Student: The target is a probable inosine/xanthosine triphosphatase from Halalkalibacterium halodurans: MWTIMIGSKNRAKVHALQEVVIRDKIIVRSEAVPSDVASQPFSDQETIQGAINRANHCLSFDGVDYGVGLEGGVVRSEYGLFLCNWGALVSQTGDQWVAGGARVPLPQEVAHELEGGKELGDIMESLTKNPDVRMTDGAIGYLTDGEISRKAMFQHVVHLLIGQARRDGHLLRTVTH

The starting design is a 63-residue minibinder: SQAESDAEFLRSFQRFVQAQERFRRDPGSGEAAAERERKKREFRAVFERHGPAYARRTDRDDI

The two are predicted to dock like this:
Amino acid sequence: MWTIMIGSKNRAKVHALQEVVIRDKIIVRSEAVPSDVASQPFSDQETIQGAINRANHCLSFDGVDYGVGLEGGVVRSEYGLFLCNWGALVSQTGDQWVAGGARVPLPQEVAHELEGGKELGDIMESLTKNPDVRMTDGAIGYLTDGEISRKAMFQHVVHLLIGQARRDGHLLRTVTH
Amino acid sequence: SQAESDAEFLRSFQRFVQAQERFRRDPGSGEAAAERERKKREFRAVFERHGPAYARRTDRDDI
Repeated sequence: MWTIMIGSKNRAKVHALQEVVIRDKIIVRSEAVPSDVASQPFSDQETIQGAINRANHCLSFDGVDYGVGLEGGVVRSEYGLFLCNWGALVSQTGDQWVAGGARVPLPQEVAHELEGGKELGDIMESLTKNPDVRMTDGAIGYLTDGEISRKAMFQHVVHLLIGQARRDGHLLRTVTH
Repeated sequence: SQAESDAEFLRSFQRFVQAQERFRRDPGSGEAAAERERKKREFRAVFERHGPAYARRTDRDDI
């Protein structure tokens, strides 16, 4: 019986974790914790560090066996500015796993505003006229015309994290179908 | 002040993260493990006072 805490109250992130482990004997807890990086990371390195920081915050809570952090950001490339996301999973025994998720190019007008200092959440609120876009499908939903939900984007990363940890002998499944 | 409380919280978290990183690099070190536990307890105390409110004010849901 394991307890995993996710360092976020964002419903898409919490549900992504809950759904991946729903058939396991795993208790999921959540807590709002800071990333200790910029609110909108602008590189893979900064985004990964934010995810790791959120995961490490979770290890400070009593009864938590693993911490999870999920962080979105943007990254520059020769093909333009891309949406990126990363996750981290950490254990009380010092293990750490990281995984990168989806990459989607941002439209040029969005990239221009980001380079001008606006945050992606604010740009998406303006483009969609939806102040809740940060809590719902976010940029990924807008950029893919709903083909990929924010939950599905993070769920993929959670699968990558859990899979790596299981390969290393952590969070072993005990359920037989 | 809120600014002073926020600074105390961030400093305590940074110390815990540094101790966690040192422990991760050398998990067989009793000294690193003991330091991690000390910093964890110190951070827990600060988090109980200030952490949840700080996170709600500053943690934006990202993309």

Where do they meet?

Tutor: The binder's two helices cover the target helix bearing H57 and S60, plus loops around target P34 and Q92. Its tail reaches target R54 and R150. Every structure and binding effect here is a computed prediction, not a measurement.

Student: Binder F47 rests on target F61, A55 on target A32 and V33, and D61 only grazes the site. Do F47V, A55L and D61N together push affinity up or down?

Tutor: Down, by prediction. The pose shifts: N61 hydrogen-bonds to target S39, E71 and G72, and L55 to target V33 through the backbones, but V47 has no steady partner. Losing the ring may contribute.

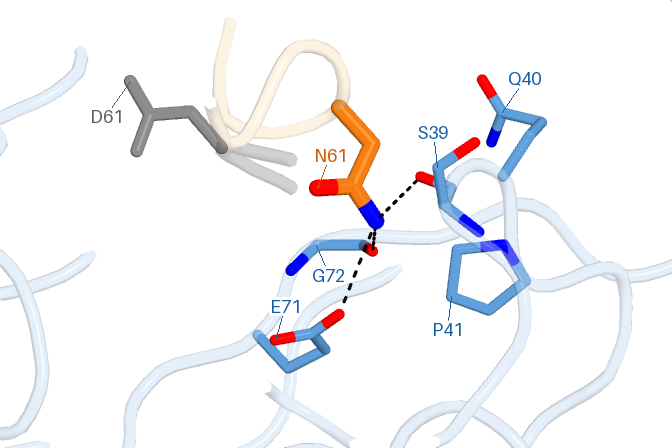
D61N near target S39, E71 and G72, with the old side chain gray, the new orange and target residues blue. Each close-up shows one of several predicted models, with close polar atoms joined by dashes; the text follows the consensus of the predictions, so the two can differ.

Student: Binder K40 touches target S60, D59 pairs with target R54, and R60 brushes target R134. How would K40Y, D59Q and R60D change engagement?

Tutor: They greatly weaken predicted engagement. No reliable pose emerges, so contacts cannot explain why.

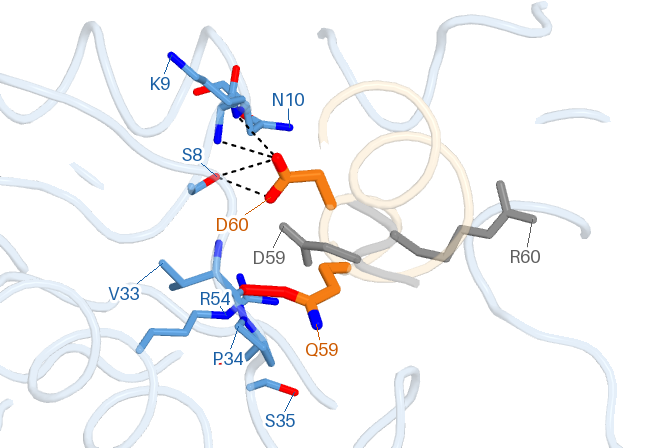
R60D and D59Q, with target K9, P34 and R54.

Student: Binder R36 hydrogen-bonds to target Q92, K40 meets target S60, and D61 is scarcely engaged. Is a candidate with R36K, K40R and D61G likely to gain or lose affinity?

Tutor: A slight gain is predicted, making it the current lead. K36 bonds to target Q92's side chain and backbone, while G61 touches little. R40 adds a hydrogen bond to target S60's backbone and a salt bridge to target D62. Arginine's reach may help, though no swap is isolated.

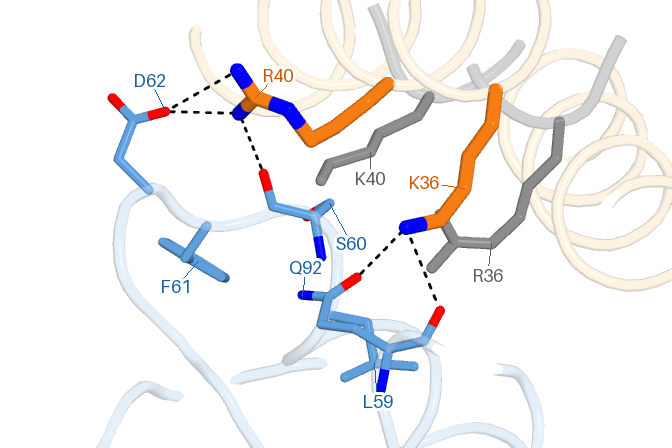
K40R and R36K beside target S60, D62 and Q92.

Student: Binder S12 has no steady partner, F16 lies on target L59 and S60, and K36 holds target Q92. How do S12A, F16Y and K36Y change affinity?

Tutor: They are expected to lower it. A12 stays unengaged, Y16 bonds to the backbone of target N56 and S60, and Y36 keeps only the side-chain bond to target Q92. The new bonds may not repay burying a hydroxyl.

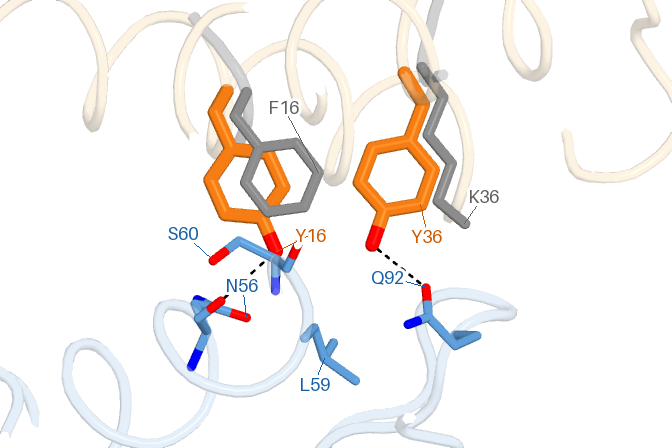
F16Y and K36Y near target N56, S60 and Q92.

Student: Binder R40 holds target S60 and D62. Binder D59 and D62 pair with target R54, the latter also with target K13. Say we engineer R40K, D59E and D62N: gain, loss or no real change?

Tutor: A predicted loss. K40 and E59 keep their salt bridges, but K40 lacks the bond to target S60, and N62 moves to target S39, E71 and G72. Removing an acid from a basic patch plausibly hurts.

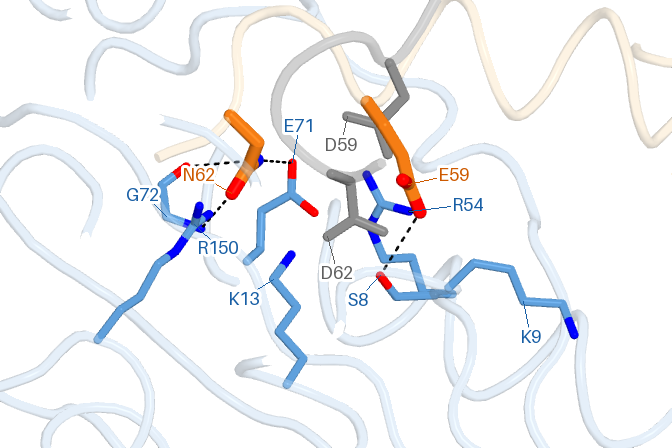
D62N and D59E, with target K13, R54 and E71.

Student: In the current lead, A55 touches target V33 and P34. Does A55I make association less stable?

Tutor: No, modelled association becomes far more stable, and this becomes the current lead. I55 covers target A32, V33 and P34, while binder Y54 gains a hydrogen bond to target D36. The larger, branched side chain probably buries this nonpolar patch better.

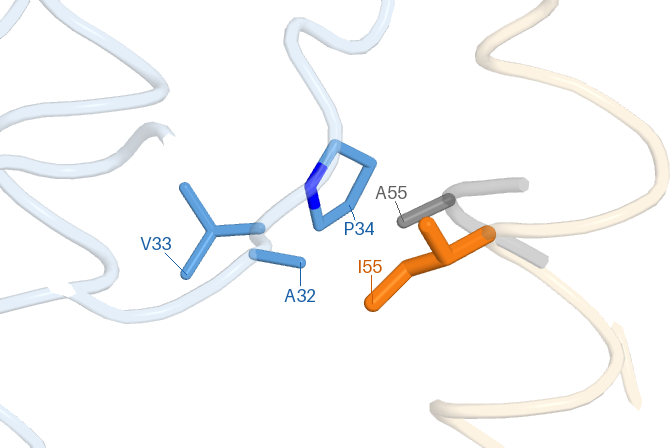
A55I against target A32, V33 and P34.

Student: Binder F47 still leans on target F61. Does F47I push affinity up or down?

Tutor: Down, in the prediction. I47 merely grazes target S60, and binder I55 loses target V33. Like valine earlier, isoleucine seems too short to replace the ring against target F61.

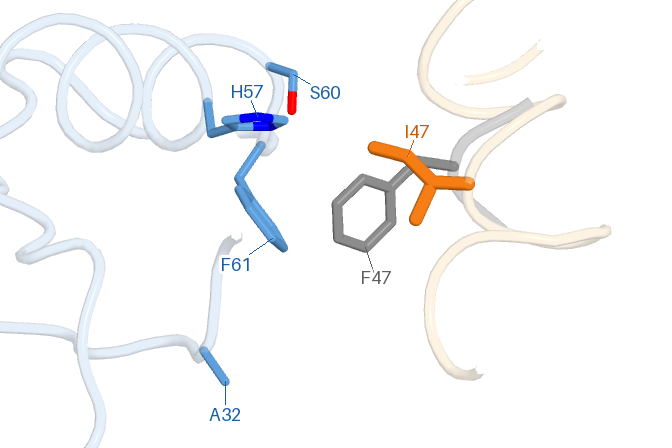
F47I near target S60 and F61.

Student: Binder R40 holds target S60 and D62, I55 covers target A32 to P34, and binder D62 pairs with target K13 and R54. How would R40K, I55A and D62L change engagement?

Tutor: Computed engagement weakens sharply. K40 loses the bond to target S60, A55 loses target P34, and L62 relocates around target L120 and M124. Undoing the isoleucine swap probably explains much of this.

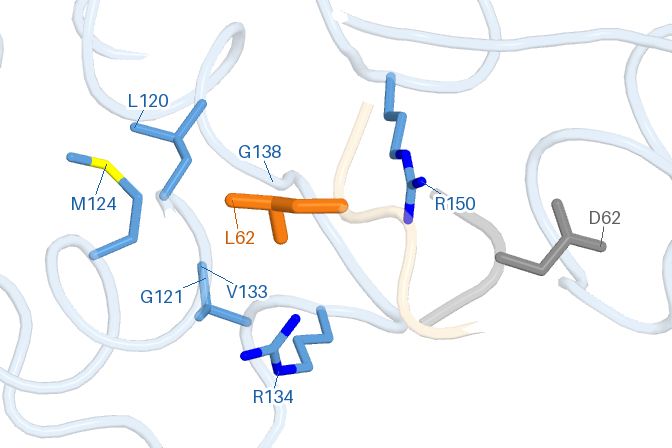
D62L among target L120, M124 and V133.

Student: Binder F13 sits on target N53, N56 and H57. Is F13M likely to gain or lose affinity?

Tutor: It is predicted to lose affinity. M13 keeps target H57 but slides toward P34 and D36, and binder F9, L10 and V17 each lose a contact. The rigid ring may keep the first helix seated.

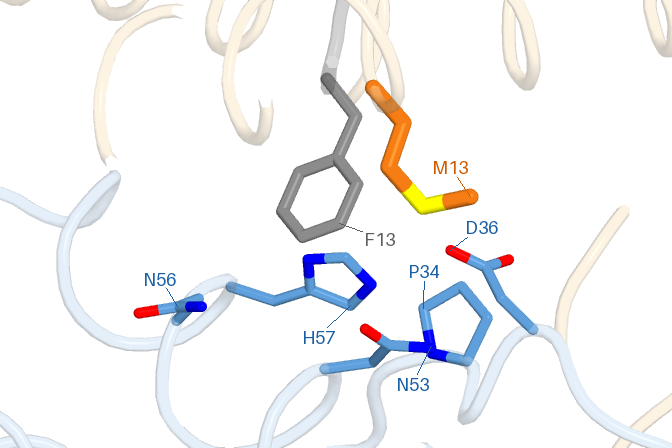
F13M, with target P34, N53 and H57.

Student: Binder F23 touches target T93, K36 bonds to target Q92, and Y54 meets target P34 and D36. How do F23L, K36E and Y54Q change affinity?

Tutor: They lower predicted affinity greatly. The placement is too uncertain to read contacts or to separate two lost rings from a reversed charge.

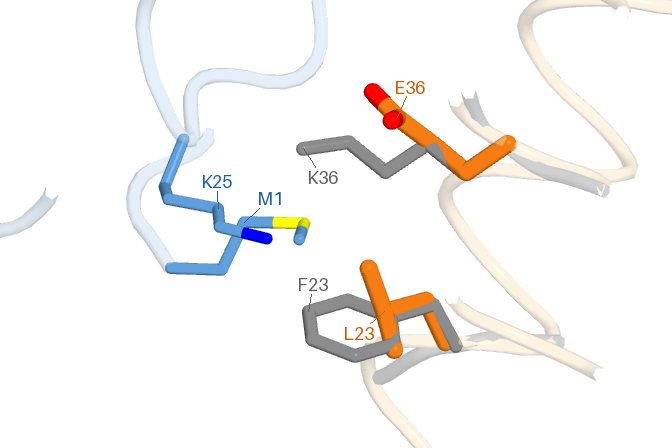
F23L and K36E, with target M1 and K25.

Student: Binder Q18 has no lasting contact, Q20 meets target N56 and L59, and I63's backbone bonds to target K13 and R150. With Q18A, Q20L and I63R, is it gain, loss or no real change?

Tutor: A predicted gain, and this candidate becomes the current lead. A18 stays unengaged, L20 rests on target L59, and R63 keeps target R150 while bonding to target S39's backbone. Either nonpolar packing or the new tail bond could contribute.

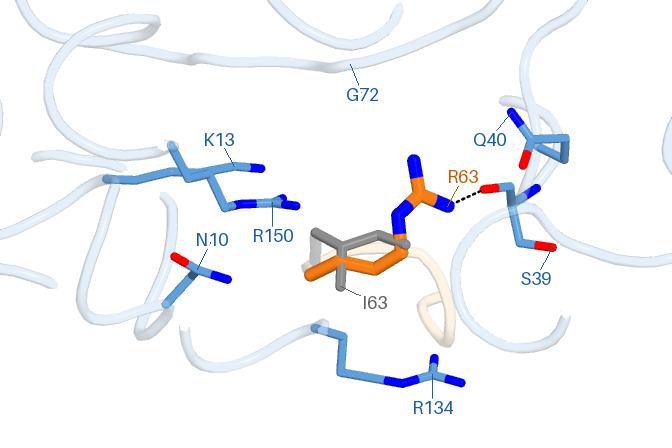
I63R near target S39 and R150.

Student: Binder K36 holds target Q92, I55 covers target A32 to P34, and D62 engages target S8, K9, K13 and R54. Do K36R, I55V and D62Q make association less stable?

Tutor: Yes, as modelled. R36 keeps only target Q92's backbone, V55 retains all three partners, and Q62 shifts to target N10, M135 and R150. The lost salt bridge to target K13 is one plausible cause.

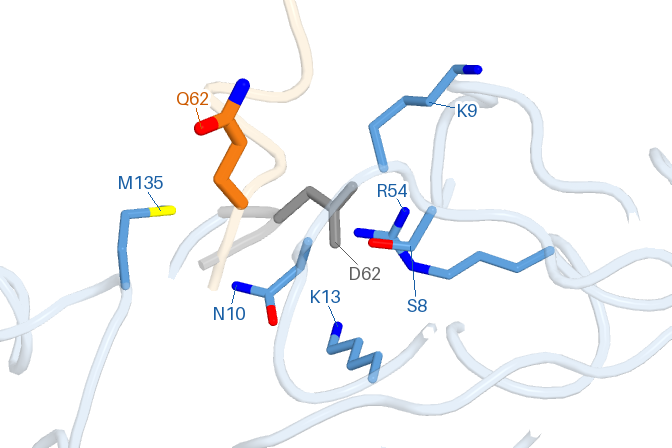
D62Q, with target N10, K13 and M135.

Student: Binder V17 touches target N56, I55 spans target A32 to P34, and D59 meets target P34 and R54. Do V17L, I55A and D59S push affinity up or down?

Tutor: Far down, by prediction. L17 keeps target N56, but A55 reaches only target V33, and S59 has no steady partner. Reduced packing and a missing salt bridge probably add up.

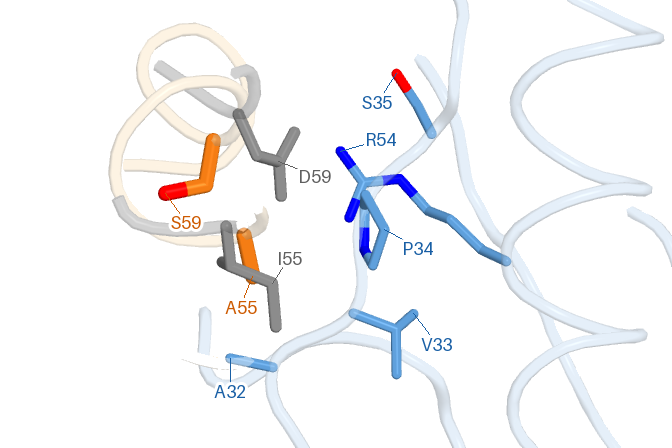
I55A and D59S near target V33, P34 and R54.

Student: Binder R40 holds target S60 and D62, I55 covers target A32 to P34, and R63 bonds to target S39 and R150. How would R40K, I55A and R63I change engagement?

Tutor: They are expected to weaken it greatly. K40 loses its bond to target S60, A55 keeps only target V33, and I63 moves toward target L120 and A139. Every return to alanine at 55 accompanies a large drop, suggesting a shared cause.

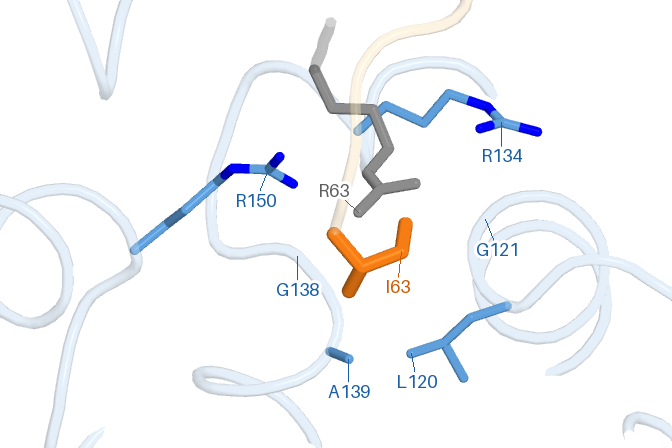
R63I, with target L120, A139 and R150.

Student: Binder R40 again holds target S60 and D62, G61 skims target S39 and R54, and binder D62 pairs with target K13. Are R40K, G61D and D62N likely to gain or lose affinity?

Tutor: A loss is predicted. D61 takes over the salt bridge to target K13, N62 bonds to target N10, and K40 lacks the bond to target S60. Moving the acid may disturb the tail, since binder R63 loses its bond to target S39, though lysine could also be responsible.

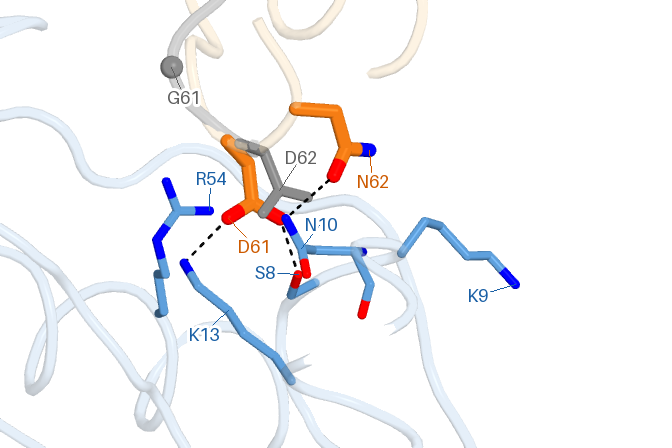
D62N and G61D beside target N10, K13 and R54.

Student: Which design comes out best overall?

Tutor: The one carrying Q18A, Q20L, R36K, K40R, A55I, D61G and I63R. It has a confidently modelled interface and is predicted to bind far better than the start: SQAESDAEFLRSFQRFVAALERFRRDPGSGEAAAEKERKRREFRAVFERHGPAYIRRTDRGDR

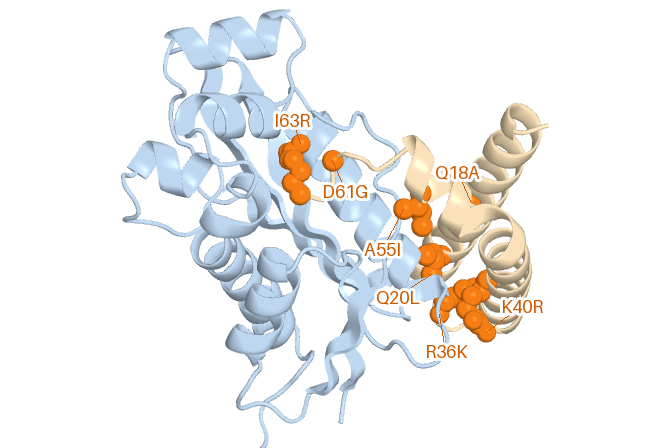
The final complex, with the target pale blue, the binder pale orange and side chains that differ from the start as orange spheres.

Student: So what does this target want from a binder?

Tutor: The predictions most clearly favor isoleucine at binder position 55 against target A32 to P34, and phenylalanines at 13 and 47 against target H57 and F61, respectively. Single swaps support each.

Less certainly, grouped swaps favor arginine at 40 for target S60 and D62, lysine at 36 for target Q92, and acids at 59 and 62 for target R54 and K13. They also favor leucine at 20 on target L59 and arginine at 63 by target S39.

The predictions argue against shrinking position 55, replacing those rings with aliphatic side chains, or neutralizing the tail's acids, even when the tail finds new contacts elsewhere.